Redesigning an antibody Fv against a Campylobacter tetratricopeptide repeat protein

The target was a tetratricopeptide repeat protein from Campylobacter, possibly a single domain of it.

Target sequence: MQMNNLTKALIYESQGLTQDAVLLYKDILKADPNNKEALLGLKRLASAKKNYSDKLELFYSTDKNDIDKFKRWLVDI

Starting antibody Fv, with each chain numbered sequentially: VH: QITLKESGPTLVKPTQTLTLTCTFSGFSGSDYRLNISWIRQPPGKALEWLALIILEGYTVNNPSLKSRLTVTKDTSKNQVVLTMTNMDPVDTATYYCARAAYKLYLAYWGQGTLVTVSS VL: DIQMTQSPSSLSTSVGDRVTITCRASQGISNELAWYQQKPGKAPKLLIYEASRLQSGVASRFSGSGSGTDFTFTISSLQPEDVATYFCQQAADLPWTFGQGTKLEIK

Predicted complex (target, then binder):
């Protein structure tokens, strides 16, 4: 039985393998752009980086445009 | 320094529910670093992976046992709890909690606790 | 599930001898294999990960090689403290699966 990308991403995140986890979460979002677990994973990883307090405000917004800005910012990092 | 220690009953009767606790230190379960597996080893037999709990409580159970297993956490106590229902003598084993610090390689193990299932 | 077949099941040899244990996976697992040592009444100890990488604090007489389905664990010169059971683990997929072990004894 093959392990899915979400489980791998969560494992890698728990180990501090941040780049590997981000790539897996991004791959999940390519196939399922509204995947809540992948978005939450990227949120957790973004909050661990410096210079992103204003980006966390975008994530907590209920405004779709702010959420899209947050997603675009994660792609560029 | 990462440490893990299993605790719970050493004798359980058939049909009863087993509850085991893994108490950990050297990393925080509340800061996105939780990664604990339960693994058992029947006397003289191969290890068998039971379940994984990661991050804020995402769990994966071995499909062969999934309806019998529940894994929960109490981050305020640095504990992970395994519950296994309908115990049978074939479930007699040493039960370990373990942590994979890099990918899927189990570098940290508790000392293990032998659980005997017998009338 | 990925089946791990280990050989031999037991081995008795002399201090200073070279020991070789093999493990075969039922499907390709690249280099995603670990080797463990387990002494009676103790938890397993990780020796080798990614098929050939030595875990920190492990003696250099232990080594591993292989890729795909066939893997080899070697002790270059057996020491008295190496009496234990050794087993492999595939790290490619869940459920994690383990070899049945090789019991190593000294003549």
């Amino acid at each position: 039985m093959q392990m899915n990308n979400l489980t791998k991403a969560l494992i890698y995140e728990s180990q501090g393998l941040t780049q590997d986890a981000v790539l897996l979460y991004k791959d999940i979002l390519k196939a399922d752009p509204n995947n809540k677990e992948a978005l939450l994973g990227l949120k957790r990883l973004a909050s661990a980086k410096k210079n992103y307090s204003d980006k966390l405000e975008l994530f907590y917004s209920t405004d779709k445009n702010d959420i899209d800005k947050f997603k675009r910012w994660l792609v560029d990092i | 320094q990462i440490t893990l220690k299993e605790s719970g009953p050493t004798l359980v009767k058939p049909t009863q529910t087993l509850t085991l606790t893994c108490t950990f230190s050297g990393f925080s379960g509340s800061d996105y670093r939780l990664n604990i597996s339960w693994i058992r080893q029947p006397p003289g037999k191969a290890l068998e992976w039971l379940a994984l709990i990661i991050l804020e409580g995402y769990t994966v159970n071995n499909p062969s046992l999934k309806s019998r297993l529940t894994v929960t956490k109490d981050t305020s106590k640095n504990q992970v709890v395994l519950t296994m229902t309908n115990m049978d003598p074939v479930d007699t084993a040493t039960y370990y909690c373990a942590r994979a610090a890099y990918k899927l390689y189990l570098a940290y193990w508790g000392q293990g606790t032998l659980v005997t299932v017998s009338s | 599930d990925i089946q791990m077949t280990q050989s031999p099941s037991s081995l008795s040899t002399s201090v200073g001898d070279r020991v070789t244990i093999t493990c075969r996976a039922s499907q390709g697992i690249s280099n995603e294999l670990a080797w463990y040592q387990q002494k009676p009444g103790k938890a397993p100890k990780l020796l080798i990960y990614e098929a050939s990488r030595l875990q920190s604090g492990v003696a250099s007489r232990f080594s591993g090689s292989g890729s795909g389905t066939d893997f080899t664990f070697t002790i270059s010169s057996l020491q008295p403290e190496d009496v234990a059971t050794y087993f492999c683990q595939q790290a490619a997929d869940l459920p994690w699966t383990f070899g049945q072990g090789t019991k190593l004894e000294i003549k």

All structures here, and every verdict on a substitution's effect on binding, came from computation rather than measurement.

The first step was heavy-chain A101L in CDR-H3, where the alanine only grazed target Q15. Predicted affinity decreased. The leucine made no more of Q15 than the alanine had, although a salt bridge appeared between light-chain E32 and target K8. The position may have little use for extra bulk, but the contacts did not explain the loss.

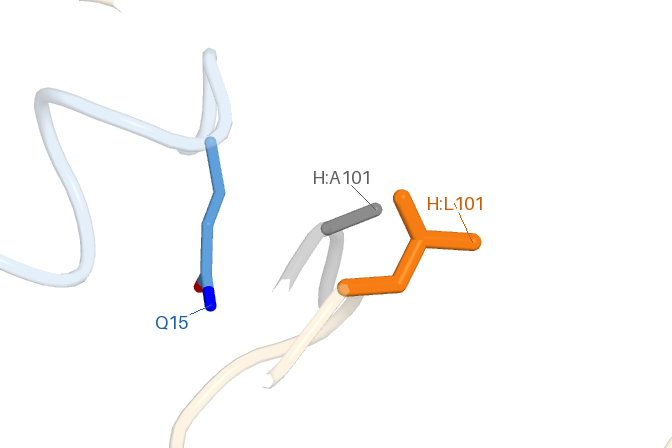
Heavy-chain A101L beside target Q15, with the old side chain in gray, the new one in orange and the target in blue. These views use one predicted model apiece and draw its polar contacts as dashes; only those that persist from model to model count as bonds in the text.

Next came heavy-chain N35S in CDR-H1, replacing an asparagine that hydrogen-bonded to target S14. Predicted affinity was about the same, and the starting design remained the current lead. The shorter serine lost that bond and only brushed target I11. The backbone of heavy-chain R33 bonded to S14 instead, which may have compensated.

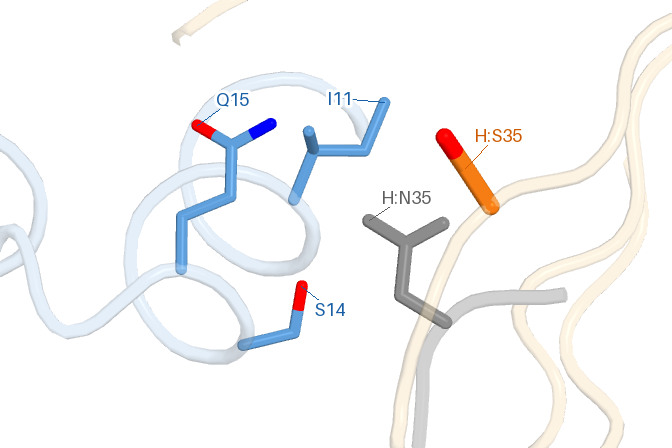
Heavy-chain N35S with target I11, S14 and Q15.

The third step paired heavy-chain Y32S with light-chain S30G. The tyrosine had rested against target R44, while the light-chain serine had no lasting contact. Modelled binding held level, and neither substitution was kept. Heavy-chain S32 only skimmed target E13 and S14, and the glycine stayed out of contact, suggesting that the ring against R44 was dispensable.

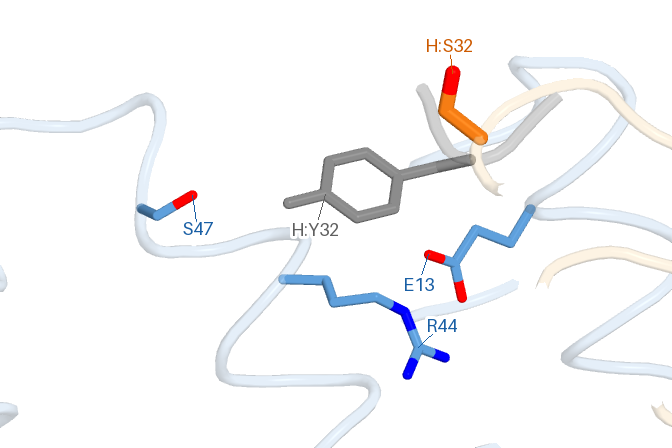
Heavy-chain Y32S with target E13, R44 and S47.

Heavy-chain A101N and K103W were then made together in CDR-H3. A101 lay lightly against target Q15, while K103 leaned on target Y12 and L17 and hydrogen-bonded to Q15 through its backbone. The result was a large predicted loss. The complex could not be modelled with confidence, so there were no new contacts to read. A rigid, bulky tryptophan may not fit where a flexible lysine did, but the asparagine could also have been responsible.

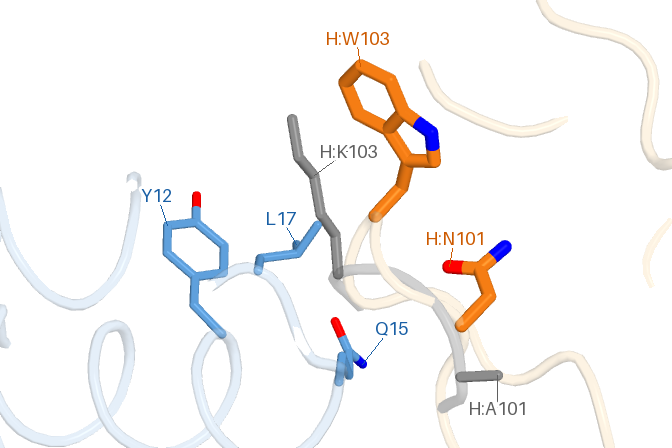
Heavy-chain K103W and A101N with target Y12, Q15 and L17.

The fifth step combined heavy-chain V60W with light-chain D93G. The valine, in CDR-H2, just reached target T7. The aspartate, in CDR-L3, sat against target Q2 and M3 and hydrogen-bonded to the M3 backbone. The pair was predicted to destabilize the complex. The tryptophan settled onto target T7 and L10, but the glycine kept only faint contact with target M1, Q2 and M3. Losing that hold on the target's N-terminus may have outweighed the added packing, though neither substitution was tested alone.

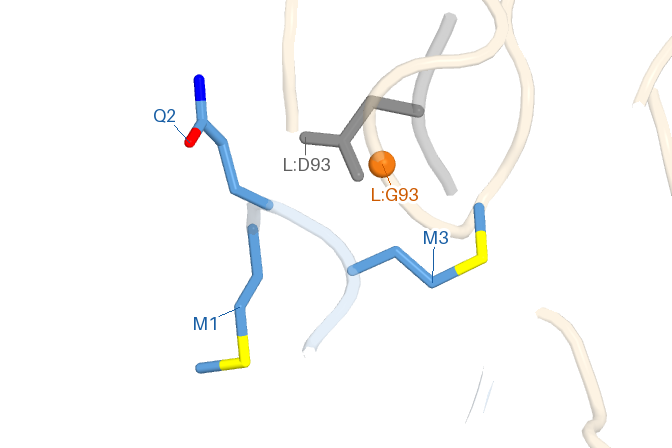
Light-chain D93G with target M1, Q2 and M3.

Heavy-chain E56R reversed the charge of a CDR-H2 residue in marginal contact with target R44. Predicted affinity hardly moved, so the current lead stood. The arginine found no stable partner, which probably made its charge unimportant in this pose. Elsewhere, heavy-chain N35 lost its bond to target S14, while the light chain gained polar contacts with target N4 and K8.

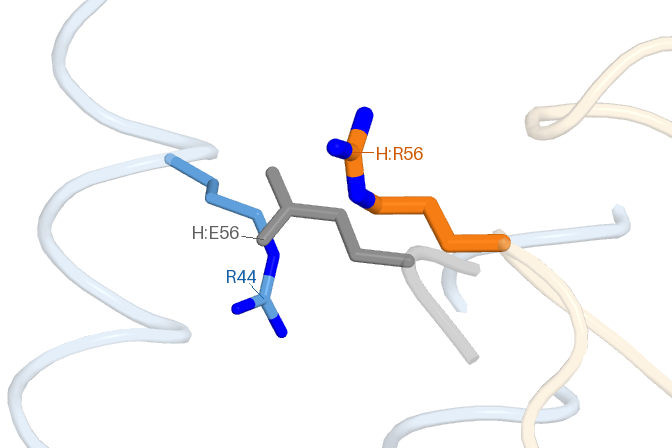
Heavy-chain E56R with target R44.

The seventh step joined heavy-chain L34I, at a residue that grazed target S14, to light-chain D93N, at the aspartate holding target Q2 and M3. Together they were predicted to be neutral and were not kept. The isoleucine stayed at the fringe of S14, and the asparagine shifted onto target N4. The negative charge at light-chain 93 therefore seemed inessential, at least when a similarly sized side chain remained against the N-terminus.

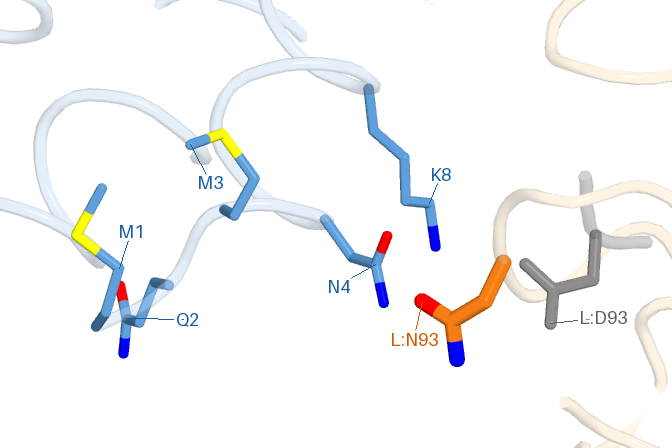
Light-chain D93N with target M1, Q2, M3, N4 and K8.

Heavy-chain R33T replaced a CDR-H1 arginine that lightly touched target S14 and G16. There was no clear change in predicted affinity, and the arginine stayed. The threonine still brushed S14, so the long, charged side chain had apparently contributed little.

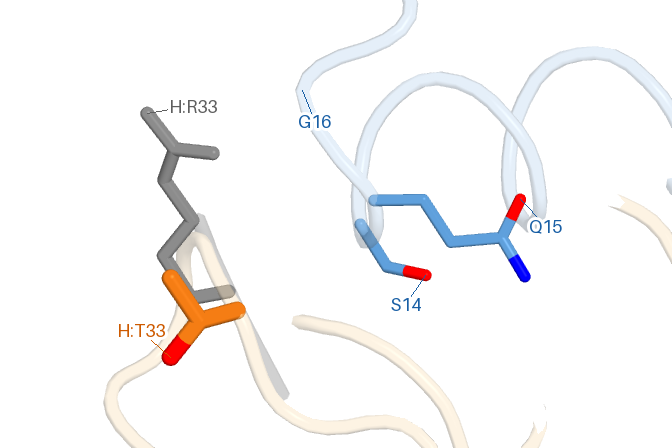
Heavy-chain R33T with target S14, Q15 and G16.

Light-chain A92S added a hydroxyl to a CDR-L3 alanine that just reached target M3. Predicted affinity increased, and this design became the current lead. S92 formed a hydrogen bond to target K8 through its backbone. Since alanine has the same backbone groups, the serine may have helped indirectly, by favoring a loop position that brought them within reach.

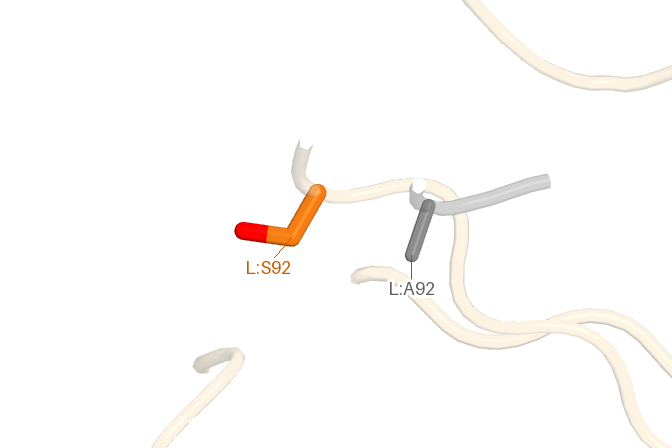
Light-chain A92S, with no target residue near enough to be drawn.

With light-chain S92 carried forward, the tenth step was heavy-chain Y58I. In the current lead, this CDR-H2 tyrosine lay against target L10 and E37. The substitution left modelled binding about where it was and was dropped. Isoleucine kept the L10 contact and gave up E37, suggesting that hydrophobic cover for L10 was the more useful part of the tyrosine's role.

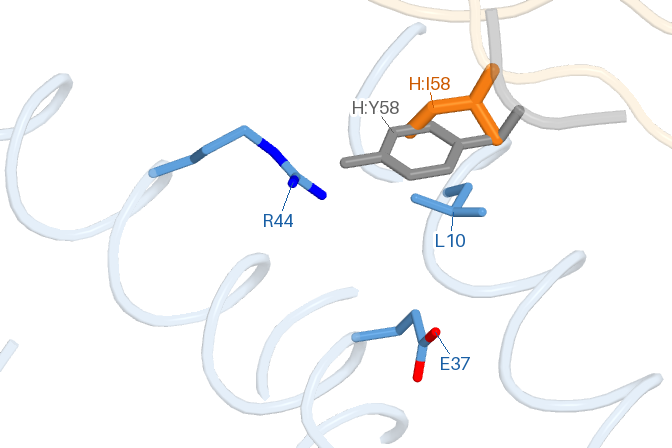
Heavy-chain Y58I with target L10, E37 and R44.

Heavy-chain L52F changed a CDR-H2 leucine that nestled against target I11. It was predicted to destabilize the complex. The phenylalanine still met I11, but contacts around it rearranged. Some were gained, while heavy-chain V60 left target T7, heavy-chain K103 left target L17, and light-chain S92 switched its bond from target K8 to M3. The larger ring may have nudged the target out of a better fit.

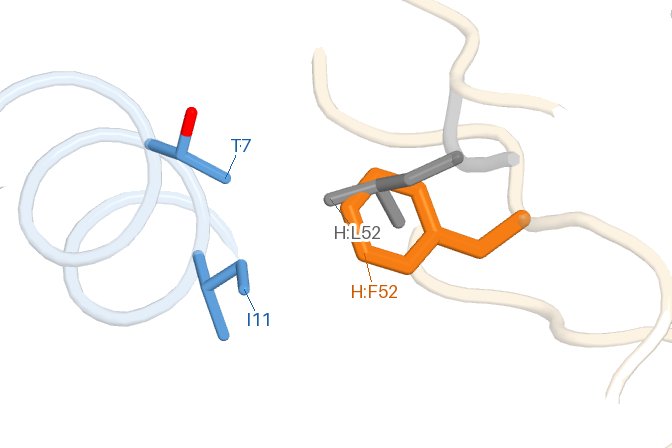
Heavy-chain L52F with target T7 and I11.

The twelfth step, heavy-chain Y102T, removed a CDR-H3 ring that rested on target L17. Predicted affinity was essentially unchanged, as was the current lead. The threonine only skimmed target Q15, and heavy-chain K103 also lost L17. New packing of heavy-chain Y58 on target L6 and heavy-chain L104 on target Y12 may have made up the difference.

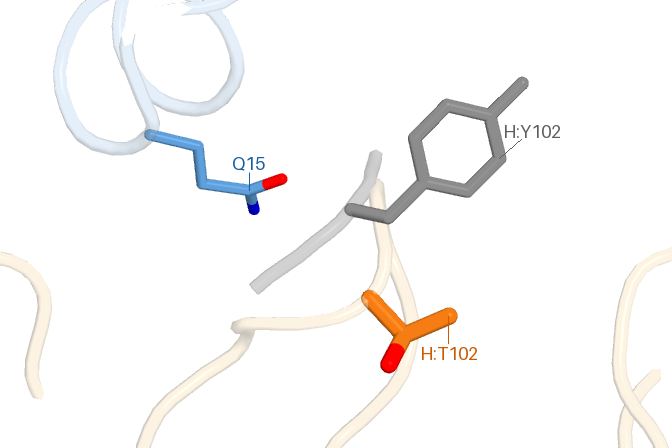
Heavy-chain Y102T with target Q15, the old binder overlaid on the new pose.

Heavy-chain E56R was then tried on the current lead, where the glutamate had no steady contact with the target. This time it brought a predicted loss. The arginine pressed against target R44, placing like charges close together, and heavy-chain N35 and V60 lost their contacts with target S14 and T7, respectively. Repulsion is a plausible cause, and it would fit the earlier neutral result, in which the arginine did not settle near R44.

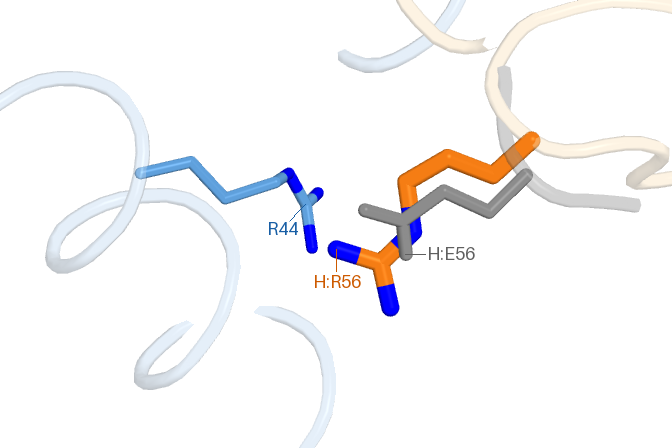
Heavy-chain E56R shown beside target R44.

Heavy-chain I54L altered the branching of a CDR-H2 side chain seated on target L10 and I11. It was computed to make little difference and was not retained. Leucine covered the same residues, as might be expected from its similar size and hydrophobicity. Nearby, heavy-chain Y58 gained a hydrogen bond to target T7, while heavy-chain L55 slipped off target E13 and S14.

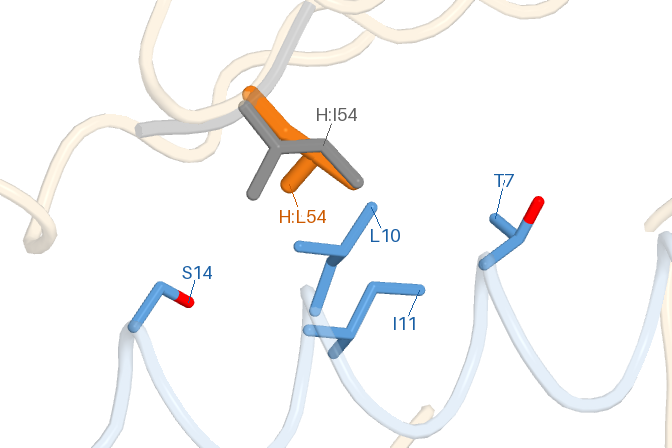
Heavy-chain I54L with target T7, L10, I11 and S14.

The fifteenth step combined heavy-chain S30D and I54V. The CDR-H1 serine had no lasting target contact, and the isoleucine sat on target L10 and I11. The pair was predicted to stabilize the complex, and both entered the current lead. The valine kept those contacts, and the aspartate made none, so the contacts did not explain the gain. A smaller side chain might fit more comfortably, or the added negative charge might act at a distance, but neither can be credited alone.

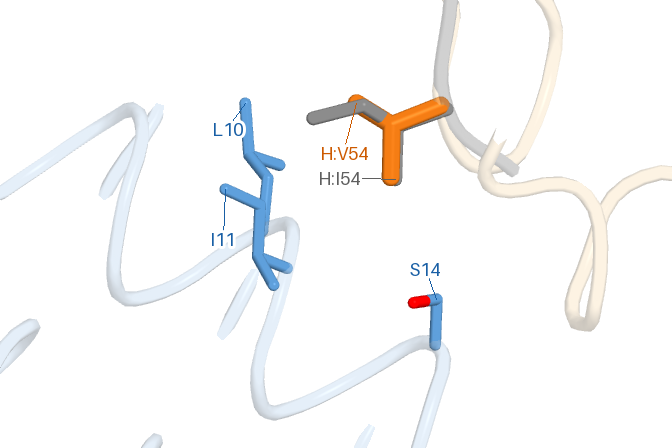
Heavy-chain I54V with target L10, I11 and S14, the old binder overlaid on the new pose.

Heavy-chain N35S was next paired with light-chain L94H. The asparagine hydrogen-bonded to target S14, and the CDR-L3 leucine lay against target T7. Predicted affinity decreased. The serine had no stable contact, and the histidine traded the T7 packing for a bond from its backbone to target N4. Heavy-chain Y32 and V54 also came away from target R44 and L10, respectively. N35S alone had been neutral, which casts suspicion on the histidine or the combination, although that test used the starting design.

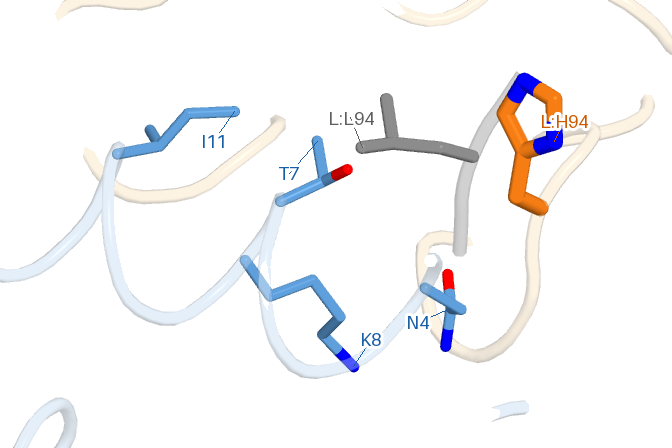
Light-chain L94H with target N4, T7, K8 and I11.

Heavy-chain A100L enlarged a CDR-H3 alanine whose backbone hydrogen-bonded to target Q15. The outcome was a predicted gain, and the substitution was kept. In place of that bond, the leucine packed against target I11. Burying more of this hydrophobic side chain probably repaid the lost polar contact. The same substitution at neighboring heavy-chain 101 had found no such partner.

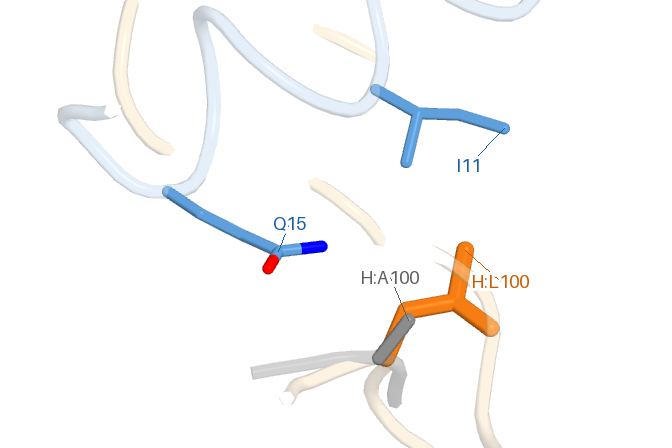
Heavy-chain A100L with target I11 and Q15.

That design was the best overall, carrying heavy-chain S30D, I54V and A100L and light-chain A92S. It showed a large predicted gain over the start, and its interface was modelled with confidence.

Final sequence: VH: QITLKESGPTLVKPTQTLTLTCTFSGFSGDDYRLNISWIRQPPGKALEWLALIVLEGYTVNNPSLKSRLTVTKDTSKNQVVLTMTNMDPVDTATYYCARLAYKLYLAYWGQGTLVTVSS VL: DIQMTQSPSSLSTSVGDRVTITCRASQGISNELAWYQQKPGKAPKLLIYEASRLQSGVASRFSGSGSGTDFTFTISSLQPEDVATYFCQQASDLPWTFGQGTKLEIK

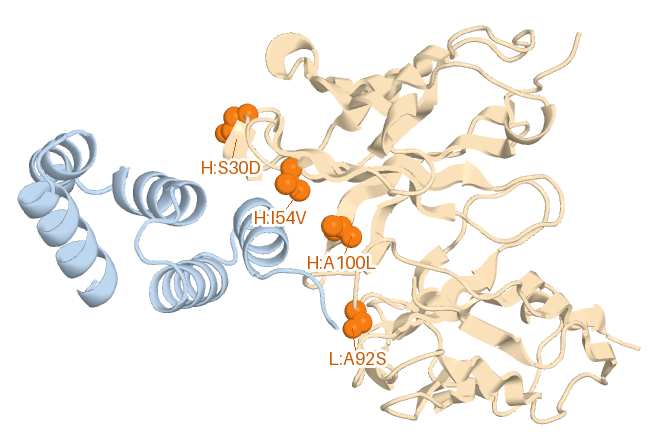
The whole final complex, with the target in pale blue, the binder in pale orange and side chains that differ from the start as orange spheres.

For this target, the predictions favor hydrophobic cover for the helix bearing L10 and I11. In the final model, heavy-chain L52, L100 and L104 and light-chain W96 surrounded target I11, while heavy-chain V54, L55 and Y58 covered target L10. Size mattered. On the heavy chain, leucine was preferred to alanine at 100 and to phenylalanine at 52. Heavy-chain 54 accepted each branched aliphatic side chain tried, with valine favored in the company of heavy-chain D30, and heavy-chain 58 took either tyrosine or isoleucine.

Around that patch, the predictions favor keeping heavy-chain K103, which lay along target Y12 and L17, bonded to target Q15 and formed a salt bridge with target D20. Heavy-chain R33, N35 and R99 supplied hydrogen bonds around target E13 and S14, although R33 and N35 had each been replaceable in the starting design. The rings of heavy-chain Y32 and Y102 also seemed optional. At the target's N-terminus, the favored light chain had serine at 92, aspartate or perhaps asparagine at 93, and leucine at 94. Light-chain E32 paired with target K8, but that salt bridge also appeared in poorer designs and was no sign of improvement by itself.

The predictions argue against leucine at heavy-chain 101, phenylalanine at heavy-chain 52, and a positive charge at heavy-chain 56 when it lands beside target R44. They also disfavor heavy-chain A101N with K103W most strongly, along with heavy-chain V60W with light-chain D93G and heavy-chain N35S with light-chain L94H, though each of those warnings applies to the pair as a whole.